Q: The target is a DUF4440 domain-containing protein from Brevundimonas.

Target sequence: MPAALVAALSLAAFAQPTPLETAVMAADAKLFAVFFEGCDPAGLRAMLTDDFEFFDDRGGRVATDADGFVAQYAVRCQHRSAPDAWRTRREALRDGLAVYPINNYGAVETGEHVFYERQGDGPERRVGRARFTQMWKQEGTEWKLARVFSYDHSALP

Starting minibinder sequence: MKLKDLLNAARVIATLYGMSETLNDKLDKFDPDDEDQDASIEEVINVLKKYFPDPKIIDEIIKLAQ

Backbone model:
């Protein structure tokens, strides 16, 4: 038997997300890739409710509405192209991730996310983790982020 | 400008810029109630310059602290 056939069979056993989990996980991945790694203020704004708020256990209430949050993002994201810029990648861990419907509104998403940092062309390293709770508003076929709570941050050795 | 306000502004910007862990480790070494506010403020600004090469980001942090 070819070894490639055996390797292909080993990937089928893992849990499948529900349609709700799939939709929210896709919106989460898209939004936070733009926020941490991209520079697209109009795209970010379109993914936020007008009354967006962001609470961080270290930074505090860092966003009080979407317009102010995106204005700050627009200035900072341009500086990511500097040769020695520090950059972060955020990953929401699939393990322990949960999505629950909120009747006539959208969904709440909870889990753990991890952060990787690099400077310039230097190596990426895992630097920290936190728990998160996020509220998503469903508007037609689109999902917009309404609340972010990022808490219980700790450094990773 | 008070050191406490500068430190708080730096933490807000670190969160918004997505660089909160590495910079926070450096900021955690400062006592916000330090007797020598001016010297500690100068040291914090020097730390921030190492992480934010564009001086406009430093100016924004100082503006937020005021």
């Amino acid at each position: 038997m070819p070894a490639a056939l055996v390797a292909a069979l080993s990937l089928a056993a893992f849990a499948q997300p529900t349609p709700l989990e799939t939709a929210v996980m896709a919106a989460d991945a898209k939004l936070f890739a733009v926020f941490f790694e991209g520079c697209d203020p109009a795209g970010l704004r379109a993914m936020l409710t007008d009354d967006f708020e962001f609470f961080d256990d270290r930074g505090g209430r860092v966003a009080t509405d979407a317009d102010g949050f995106v204005a700050q993002y627009a200035v900072r994201c341009q500086h990511r192209s500097a040769p020695d810029a520090w950059r972060t990648r955020r990953e929401a861990l699939r393990d322990g991730l949960a999505v629950y419907p909120i009747n006539n509104y959208g969904a709440v998403e909870t889990g753990e996310h991890v952060f990787y940092e690099r400077q310039g062309d230097g190596p990426e390293r895992r630097v920290g983790r936190a728990r998160f709770t996020q509220m998503w508003k469903q508007e037609g076929t689109e999902w917009k982020l309404a609340r972010v709570f990022s808490y219980d941050h700790s450094a990773l050795p | 400008m008070k050191l406490k306000d500068l430190l708080n502004a730096a933490r807000v910007i670190a969160t918004l810029y997505g660089m909160s862990e590495t910079l926070n480790d450096k900021l955690d070494k400062f006592d916000p109630d330090d007797e020598d506010q001016d010297a500690s403020i100068e040291e914090v600004i020097n730390v921030l310059k190492k992480y934010f090469p564009d001086p406009k980001i430093i100016d924004e942090i100082i503006k937020l602290a005021q």

A: Every structure and effect described here comes from a computed model of the complex, not from a measurement.

Q: Is editing the binder's Val12 to Gln, in helix 1, bad news for binding?

A: No, it is predicted to be good news. Val12 rests against the target's Val62, and glutamine does the same, so the contacts do not explain the gain. This mutant becomes the reference, the design that further edits build on.

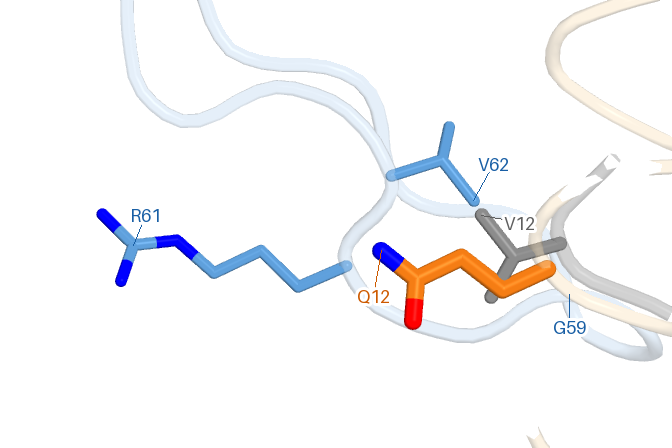
Val12 to Gln near the target's Gly59, Arg61 and Val62, with the old side chain gray, the new one orange and target residues blue. Only one of the repeated predictions is pictured each time, with dashes for its possible hydrogen bonds; the discussion ignores those that don't recur across predictions.

Q: Is the mutant with Arg11 to Asp, also in helix 1, expected to keep, gain or lose binding?

A: It is likely to lose binding. Arg11 lies against Arg58 in a target loop. Aspartate touches Arg58 and Gly59 but brings its negative charge close to the target's Asp56, which may repel it. The binder shifts: its Asn8 and Gln12 reach Gly59, while its Thr15 loses the target's Phe54 and a hydrogen bond to Asp56. Arg11 stays.

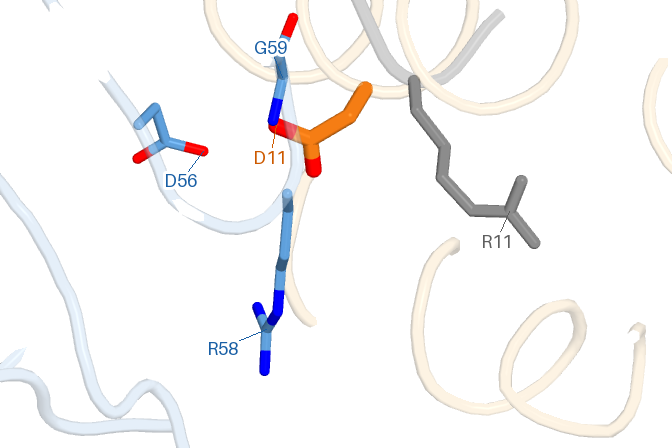
Arg11 to Asp, with the target's Asp56, Arg58 and Gly59.

Q: Might a mutant with Tyr17 to Arg in helix 1 and Asn24 to Leu in helix 2 bind more poorly?

A: Yes, much poorer binding is expected. In the reference, Tyr17 leans on the target's Arg76 and His79, and Asn24 on its Arg58. The mutant cannot be placed reliably on the target, so there are no new contacts to interpret, and this result alone cannot divide the blame. Neither edit is kept.

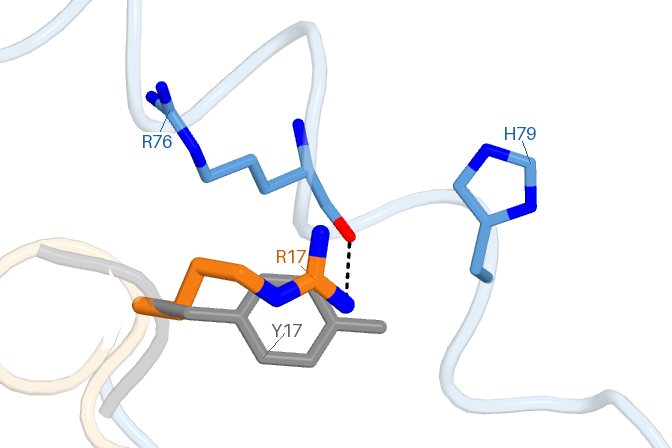
Tyr17 to Arg, with the target's Arg76 and His79.

Q: Does the Arg11 to Met mutant bind less well than the reference?

A: Yes, less well in the prediction. Methionine keeps a long, flexible chain against the target's Arg58 but has no charge. Further off, the binder's Glu21 gains contact with the target's Gly128 and loses its backbone hydrogen bond to Glu117. Length alone seems not to replace arginine, and the edit is dropped.

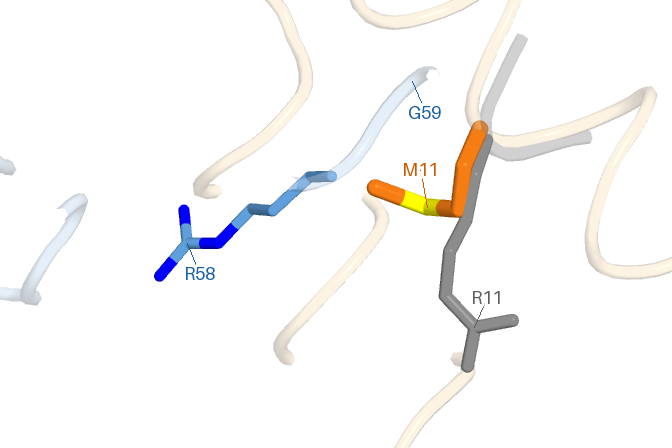
Arg11 to Met, beside the target's Arg58 and Gly59.

Q: What is the verdict on Leu16 to Asp in helix 1, together with Ser20 to Thr in the following loop?

A: Strongly unfavorable, with much weaker predicted binding. Leu16 fits against the target's Val62, Phe69 and Gln72. Aspartate gives these up for a salt bridge with Arg76, while position 20 only grazes the target as either serine or threonine. The bridge may not repay the lost packing for so short a side chain, but the two edits cannot be separated. Both are discarded.

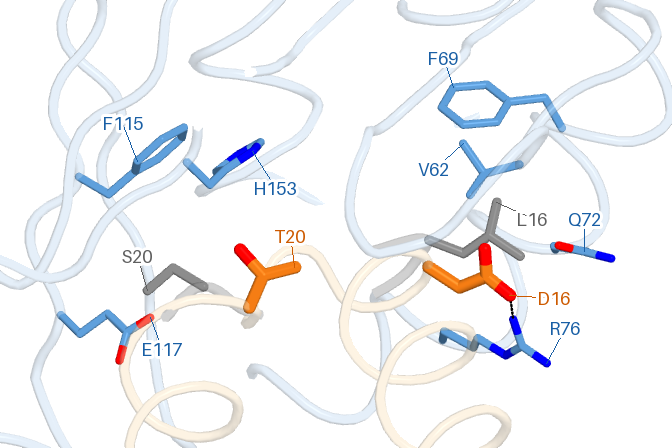
Leu16 to Asp and Ser20 to Thr, with target residues including Val62, Phe69, Arg76 and Glu117.

Q: What is the net effect on binding of Thr22 to Ser, in helix 2?

A: No real effect is predicted. Threonine hydrogen-bonds to Glu117 on a target strand. Serine retains the hydroxyl and that bond, and also bonds to Glu117 through its backbone, so threonine's methyl group appears to matter little. The reference keeps Thr22.

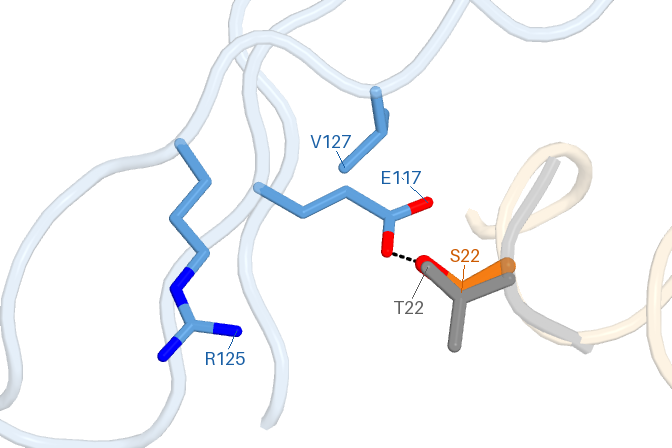
Thr22 to Ser, with the target's Glu117, Arg125 and Val127.

Q: Is Tyr17 to Arg on its own bad news for binding?

A: Yes, the prediction is bad news. Arginine still touches the target's Arg76 and His79, and it adds hydrogen bonds to the backbone of Arg76 and, through its own backbone, to Arg80. But it replaces an aromatic ring with a positive charge on an already arginine-rich helix, which plausibly outweighs those bonds. Tyr17 stays.

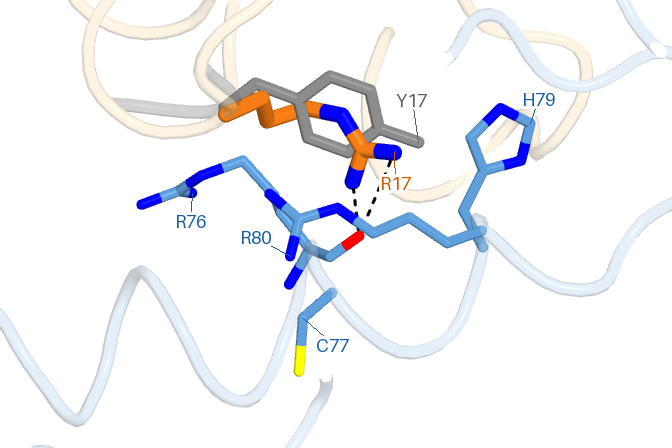
Tyr17 to Arg, with the target's Arg76, Cys77, His79 and Arg80.

Q: Should Arg11 to Glu combined with Leu16 to Phe keep, gain or lose binding?

A: The mutant is likely to keep it at about the same level. Glutamate, like arginine, touches the target's Arg58. The phenylalanine ring leaves Val62, retains Phe69 and Gln72, and reaches Phe35, Tyr73 and Arg76. Meanwhile the binder's Thr15 moves from Phe54 and Asp56 to Phe35, losing its hydrogen bond, and Gln12 bonds to the backbone of Gly59. Gains and losses may cancel, and the reference is unchanged.

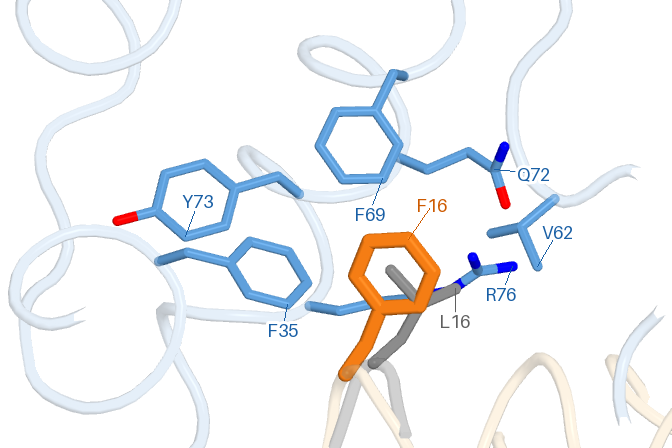
Leu16 to Phe, with the old binder laid onto the new pose, among target residues including Phe35, Phe69, Tyr73 and Arg76.

Q: Might Leu16 to Arg with Tyr17 to Lys weaken binding?

A: Yes, far weaker binding is expected. The model finds no dependable placement, so what replaces the leucine and tyrosine contacts is unknown. Adjacent positive charges near the target's Arg76 could be repelled, although neither edit can be singled out. Neither is carried forward.

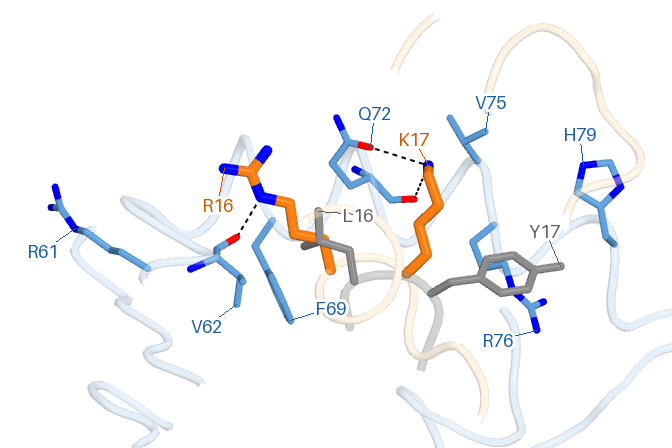
Leu16 to Arg and Tyr17 to Lys, with target residues including Val62, Phe69, Arg76 and His79.

Q: Does the mutant with Arg11 to Asn and Leu16 to Thr bind less well than the reference?

A: Yes, it is modelled as binding less well. Asparagine only brushes the target's Arg58 and Gly59. Threonine holds on to Val62 and hydrogen-bonds to Arg76 but misses Phe69 and Gln72, and the binder's Thr15 loses Phe54. The shorter side chains may together fill the interface less well. The pair is dropped.

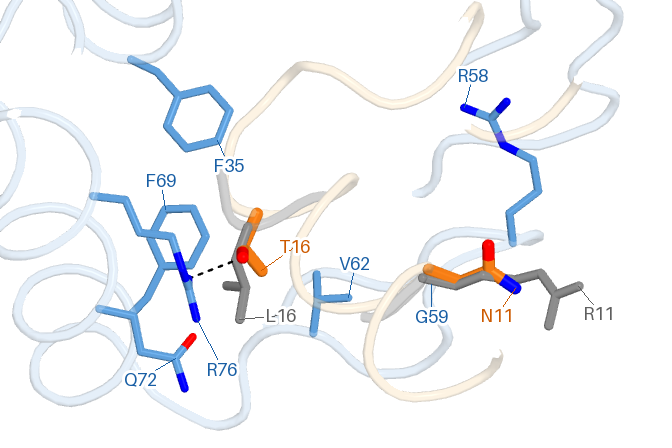
Leu16 to Thr and Arg11 to Asn, with target residues including Arg58, Val62, Phe69 and Arg76.

Q: What is the verdict on Asn24 to Leu alone?

A: Unfavorable, with weaker predicted binding. Leucine meets the target's Arg58 as asparagine does, but the binder's Thr15 loses its hydrogen bond to Asp56. A polar amide may be a better neighbor for that charged residue. Both halves of the earlier Tyr17 and Asn24 double mutant thus carry a cost individually. Asn24 stays.

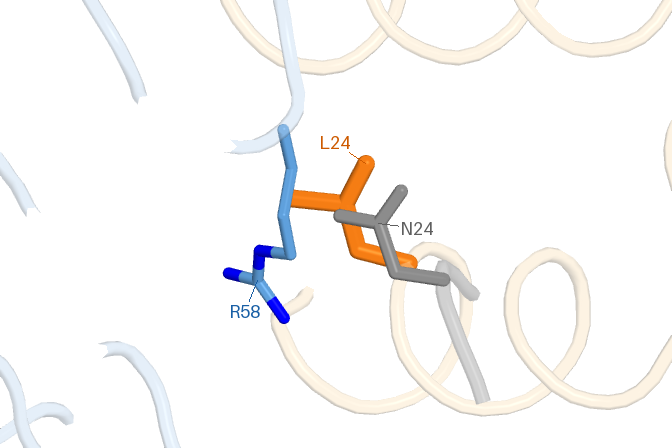
Asn24 to Leu, beside the target's Arg58.

Q: What is the net effect of Glu21 to Ile, in the loop between helices 1 and 2?

A: A net gain in predicted binding. Glutamate forms a salt bridge with the target's Arg58, bonds through its backbone to Glu117 and touches Val127. Isoleucine gives up the polar links and settles against Phe115, Val127, Gly128, His153 and Ala155. Burying a hydrophobic side chain on this largely nonpolar patch is probably worth more than the salt bridge. The binder's Pro53 also reaches the target's Asp84, while Leu16 loses Gln72. This mutant is the new reference.

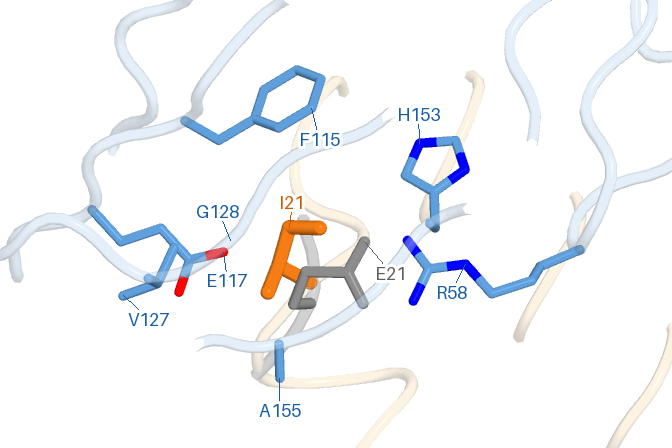
Glu21 to Ile, with target residues including Arg58, Phe115, Val127, His153 and Ala155.

Q: On that reference, is Arg11 to Glu by itself bad news for binding?

A: Yes, it is predicted to be very bad news. Glutamate keeps the contact with the target's Arg58 and even adds a salt bridge, so the contacts do not explain the loss. The same edit made little difference alongside Leu16 to Phe on the earlier reference, which suggests that its effect depends on the surrounding sequence. Arg11 is retained.

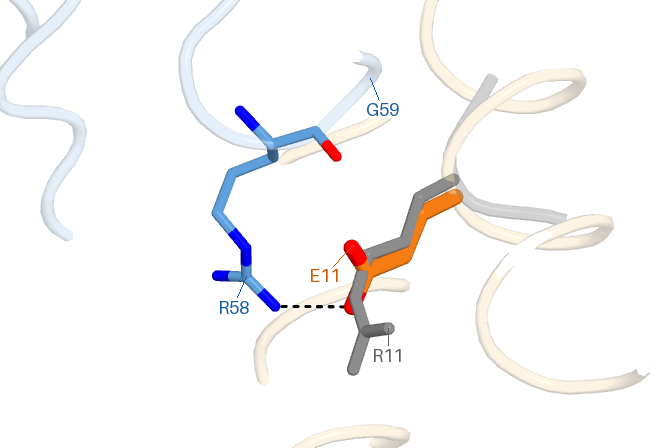
Arg11 to Glu, beside the target's Arg58 and Gly59.

Q: With Ile21 in place, is Tyr17 to Arg expected to keep, gain or lose binding?

A: It is likely to lose binding. Arginine touches the target's Arg76 and makes a backbone hydrogen bond to it, but the tyrosine's contact with His79 is gone. A new backbone bond from the binder's Asn24 to the target's Arg58 does not appear to compensate. Once more the ring seems better suited to this helix than a positive charge, and Tyr17 stays.

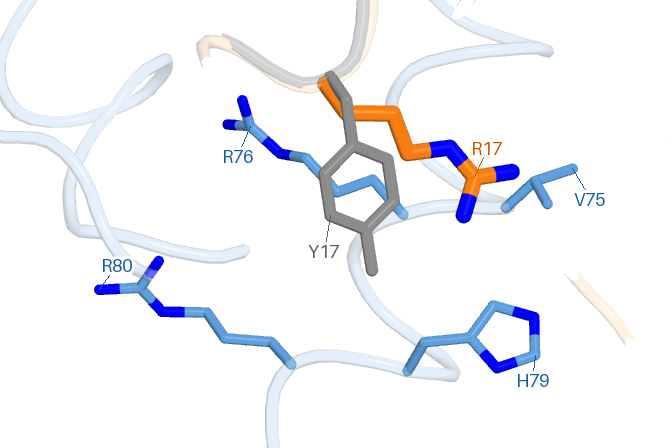
Tyr17 to Arg, with the target's Val75, Arg76, His79 and Arg80.

Q: Might Arg11 to Tyr, with Gly18 to Glu just after helix 1, bind more poorly?

A: Yes, far poorer binding is expected. Tyrosine takes over the contact with the target's Arg58. Glutamate preserves glycine's backbone hydrogen bond to Thr88, adds a salt bridge with Arg80 and presses against Phe35 and Phe36. Putting a charge against those rings may be costly, or the loop may need glycine's flexibility, but losing Arg11 could also be responsible. Neither edit is kept.

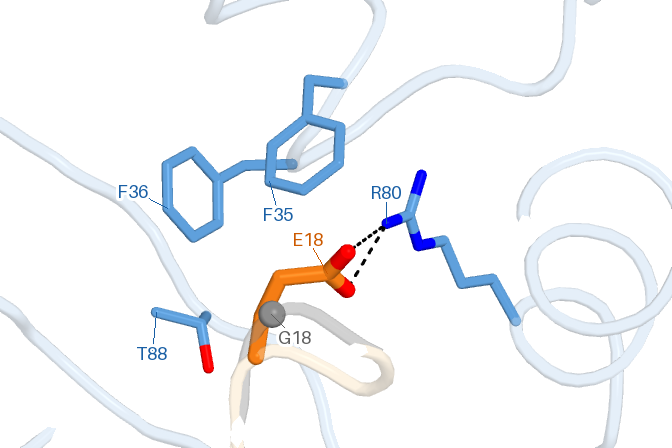
Gly18 to Glu, with the target's Phe35, Phe36, Arg80 and Thr88.

Q: Does the mutant with Thr15 to Phe, in helix 1, and Thr22 to Met bind less well than the reference?

A: Yes, much less well in the model. Phenylalanine touches the target's Phe54, Asp56 and Val62 as threonine does, without the hydrogen bond to Asp56. Methionine lies against Glu117 and Val127, keeping the backbone bond to Glu117 but not the side-chain one. The binder's Arg11 loses Arg58, and Leu16 trades Val62 and Phe69 for Gln72. The bulky ring may be displacing helix 1, though either edit could contribute. Both are dropped.

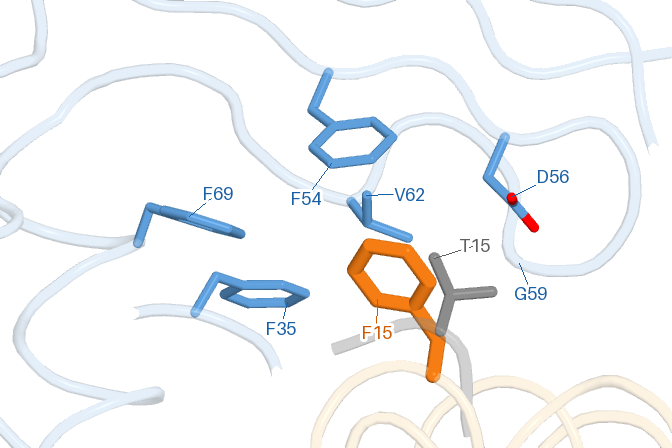
Thr15 to Phe, with target residues including Phe54, Asp56 and Val62.

Q: What is the verdict on Thr15 to Ile together with Leu16 to Glu?

A: Favorable, with stronger predicted binding. Isoleucine, branched like threonine, keeps the contacts with the target's Phe54, Asp56 and Val62, though not the hydrogen bond. Glutamate leaves Val62 and Phe69, lies along Gln72 and Arg76, and forms a salt bridge with Arg76. The binder's Ile13 now touches Arg76 too, and Tyr17 reaches Arg80 and hydrogen-bonds to the backbone of Trp86.

Aspartate at 16 also made that bridge, in a mutant predicted to be much weaker, so glutamate's extra length or the accompanying edits may matter. The credit belongs to the pair, and this mutant becomes the reference.

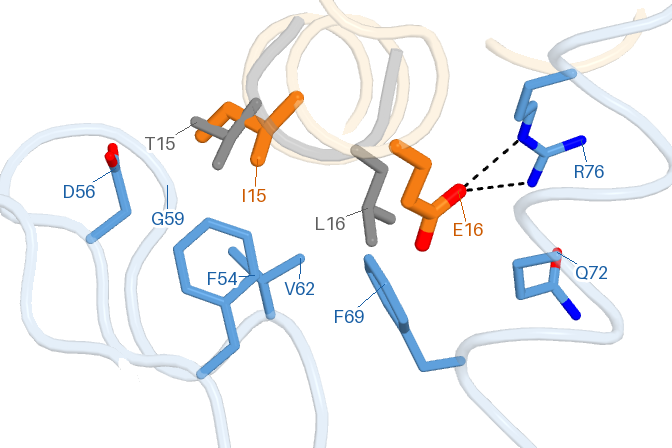
Thr15 to Ile and Leu16 to Glu, with target residues including Phe54, Asp56, Val62, Gln72 and Arg76.

Q: What is the net effect of Ile21 to Ser?

A: A large net loss in predicted binding. Isoleucine covers the target's Phe115, Val127, Gly128 and Ala155, whereas small, polar serine reaches only Val127. The binder's Glu16 also shifts its packing from Arg76 toward Val62, and Tyr17 loses Arg80 and the bond to Trp86. This supports the idea that hydrophobic bulk at 21 anchors the binder. Ile21 stays.

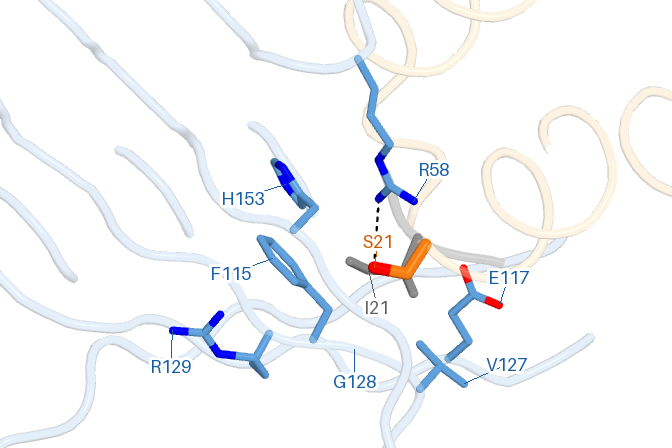
Ile21 to Ser, with target residues including Phe115, Val127 and Gly128.

Q: Which design is best overall?

A: The one carrying Val12 to Gln, Thr15 to Ile, Leu16 to Glu and Glu21 to Ile. It is predicted to bind far better than the starting design, and its interface is modelled with confidence.

Final sequence: MKLKDLLNAARQIAIEYGMSITLNDKLDKFDPDDEDQDASIEEVINVLKKYFPDPKIIDEIIKLAQ

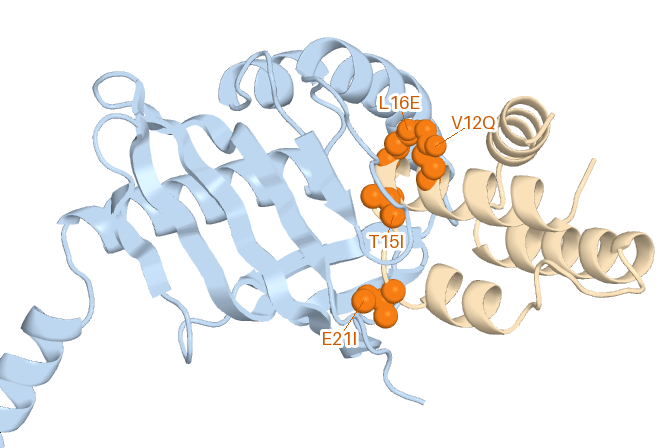
The whole final complex, with the target pale blue, the binder pale orange and the side chains that differ from the start as orange spheres.

Q: What does this target want from a binder?

A: The predictions favor an interface carried by the end of helix 1 and the loop after it. Binder position 21 needs a hydrophobic side chain such as isoleucine for the target's Phe115 and Val127 patch. Isoleucine at 15, against Phe54 and Val62, does well when paired with glutamate at 16, facing Arg76. Tyrosine suits position 17, along Arg76, His79 and Arg80.

Around that core, the models favor Arg11 and Asn24 beside the target's Arg58, a hydroxyl at 22 for Glu117, and Gln12, for reasons that remain unclear. The binder's unedited Met19 and Tyr51 rest on the target's Trp86, and its Asp54 and Glu60 hydrogen-bond to His79.

The predictions argue against a positive charge at 17, a polar residue at 21, leucine at 24 and replacing Arg11. Phenylalanine at 15, aspartate, threonine or arginine at 16 and glutamate at 18 are suspect, though each appears only alongside another edit. A new salt bridge alone is no assurance of better predicted binding.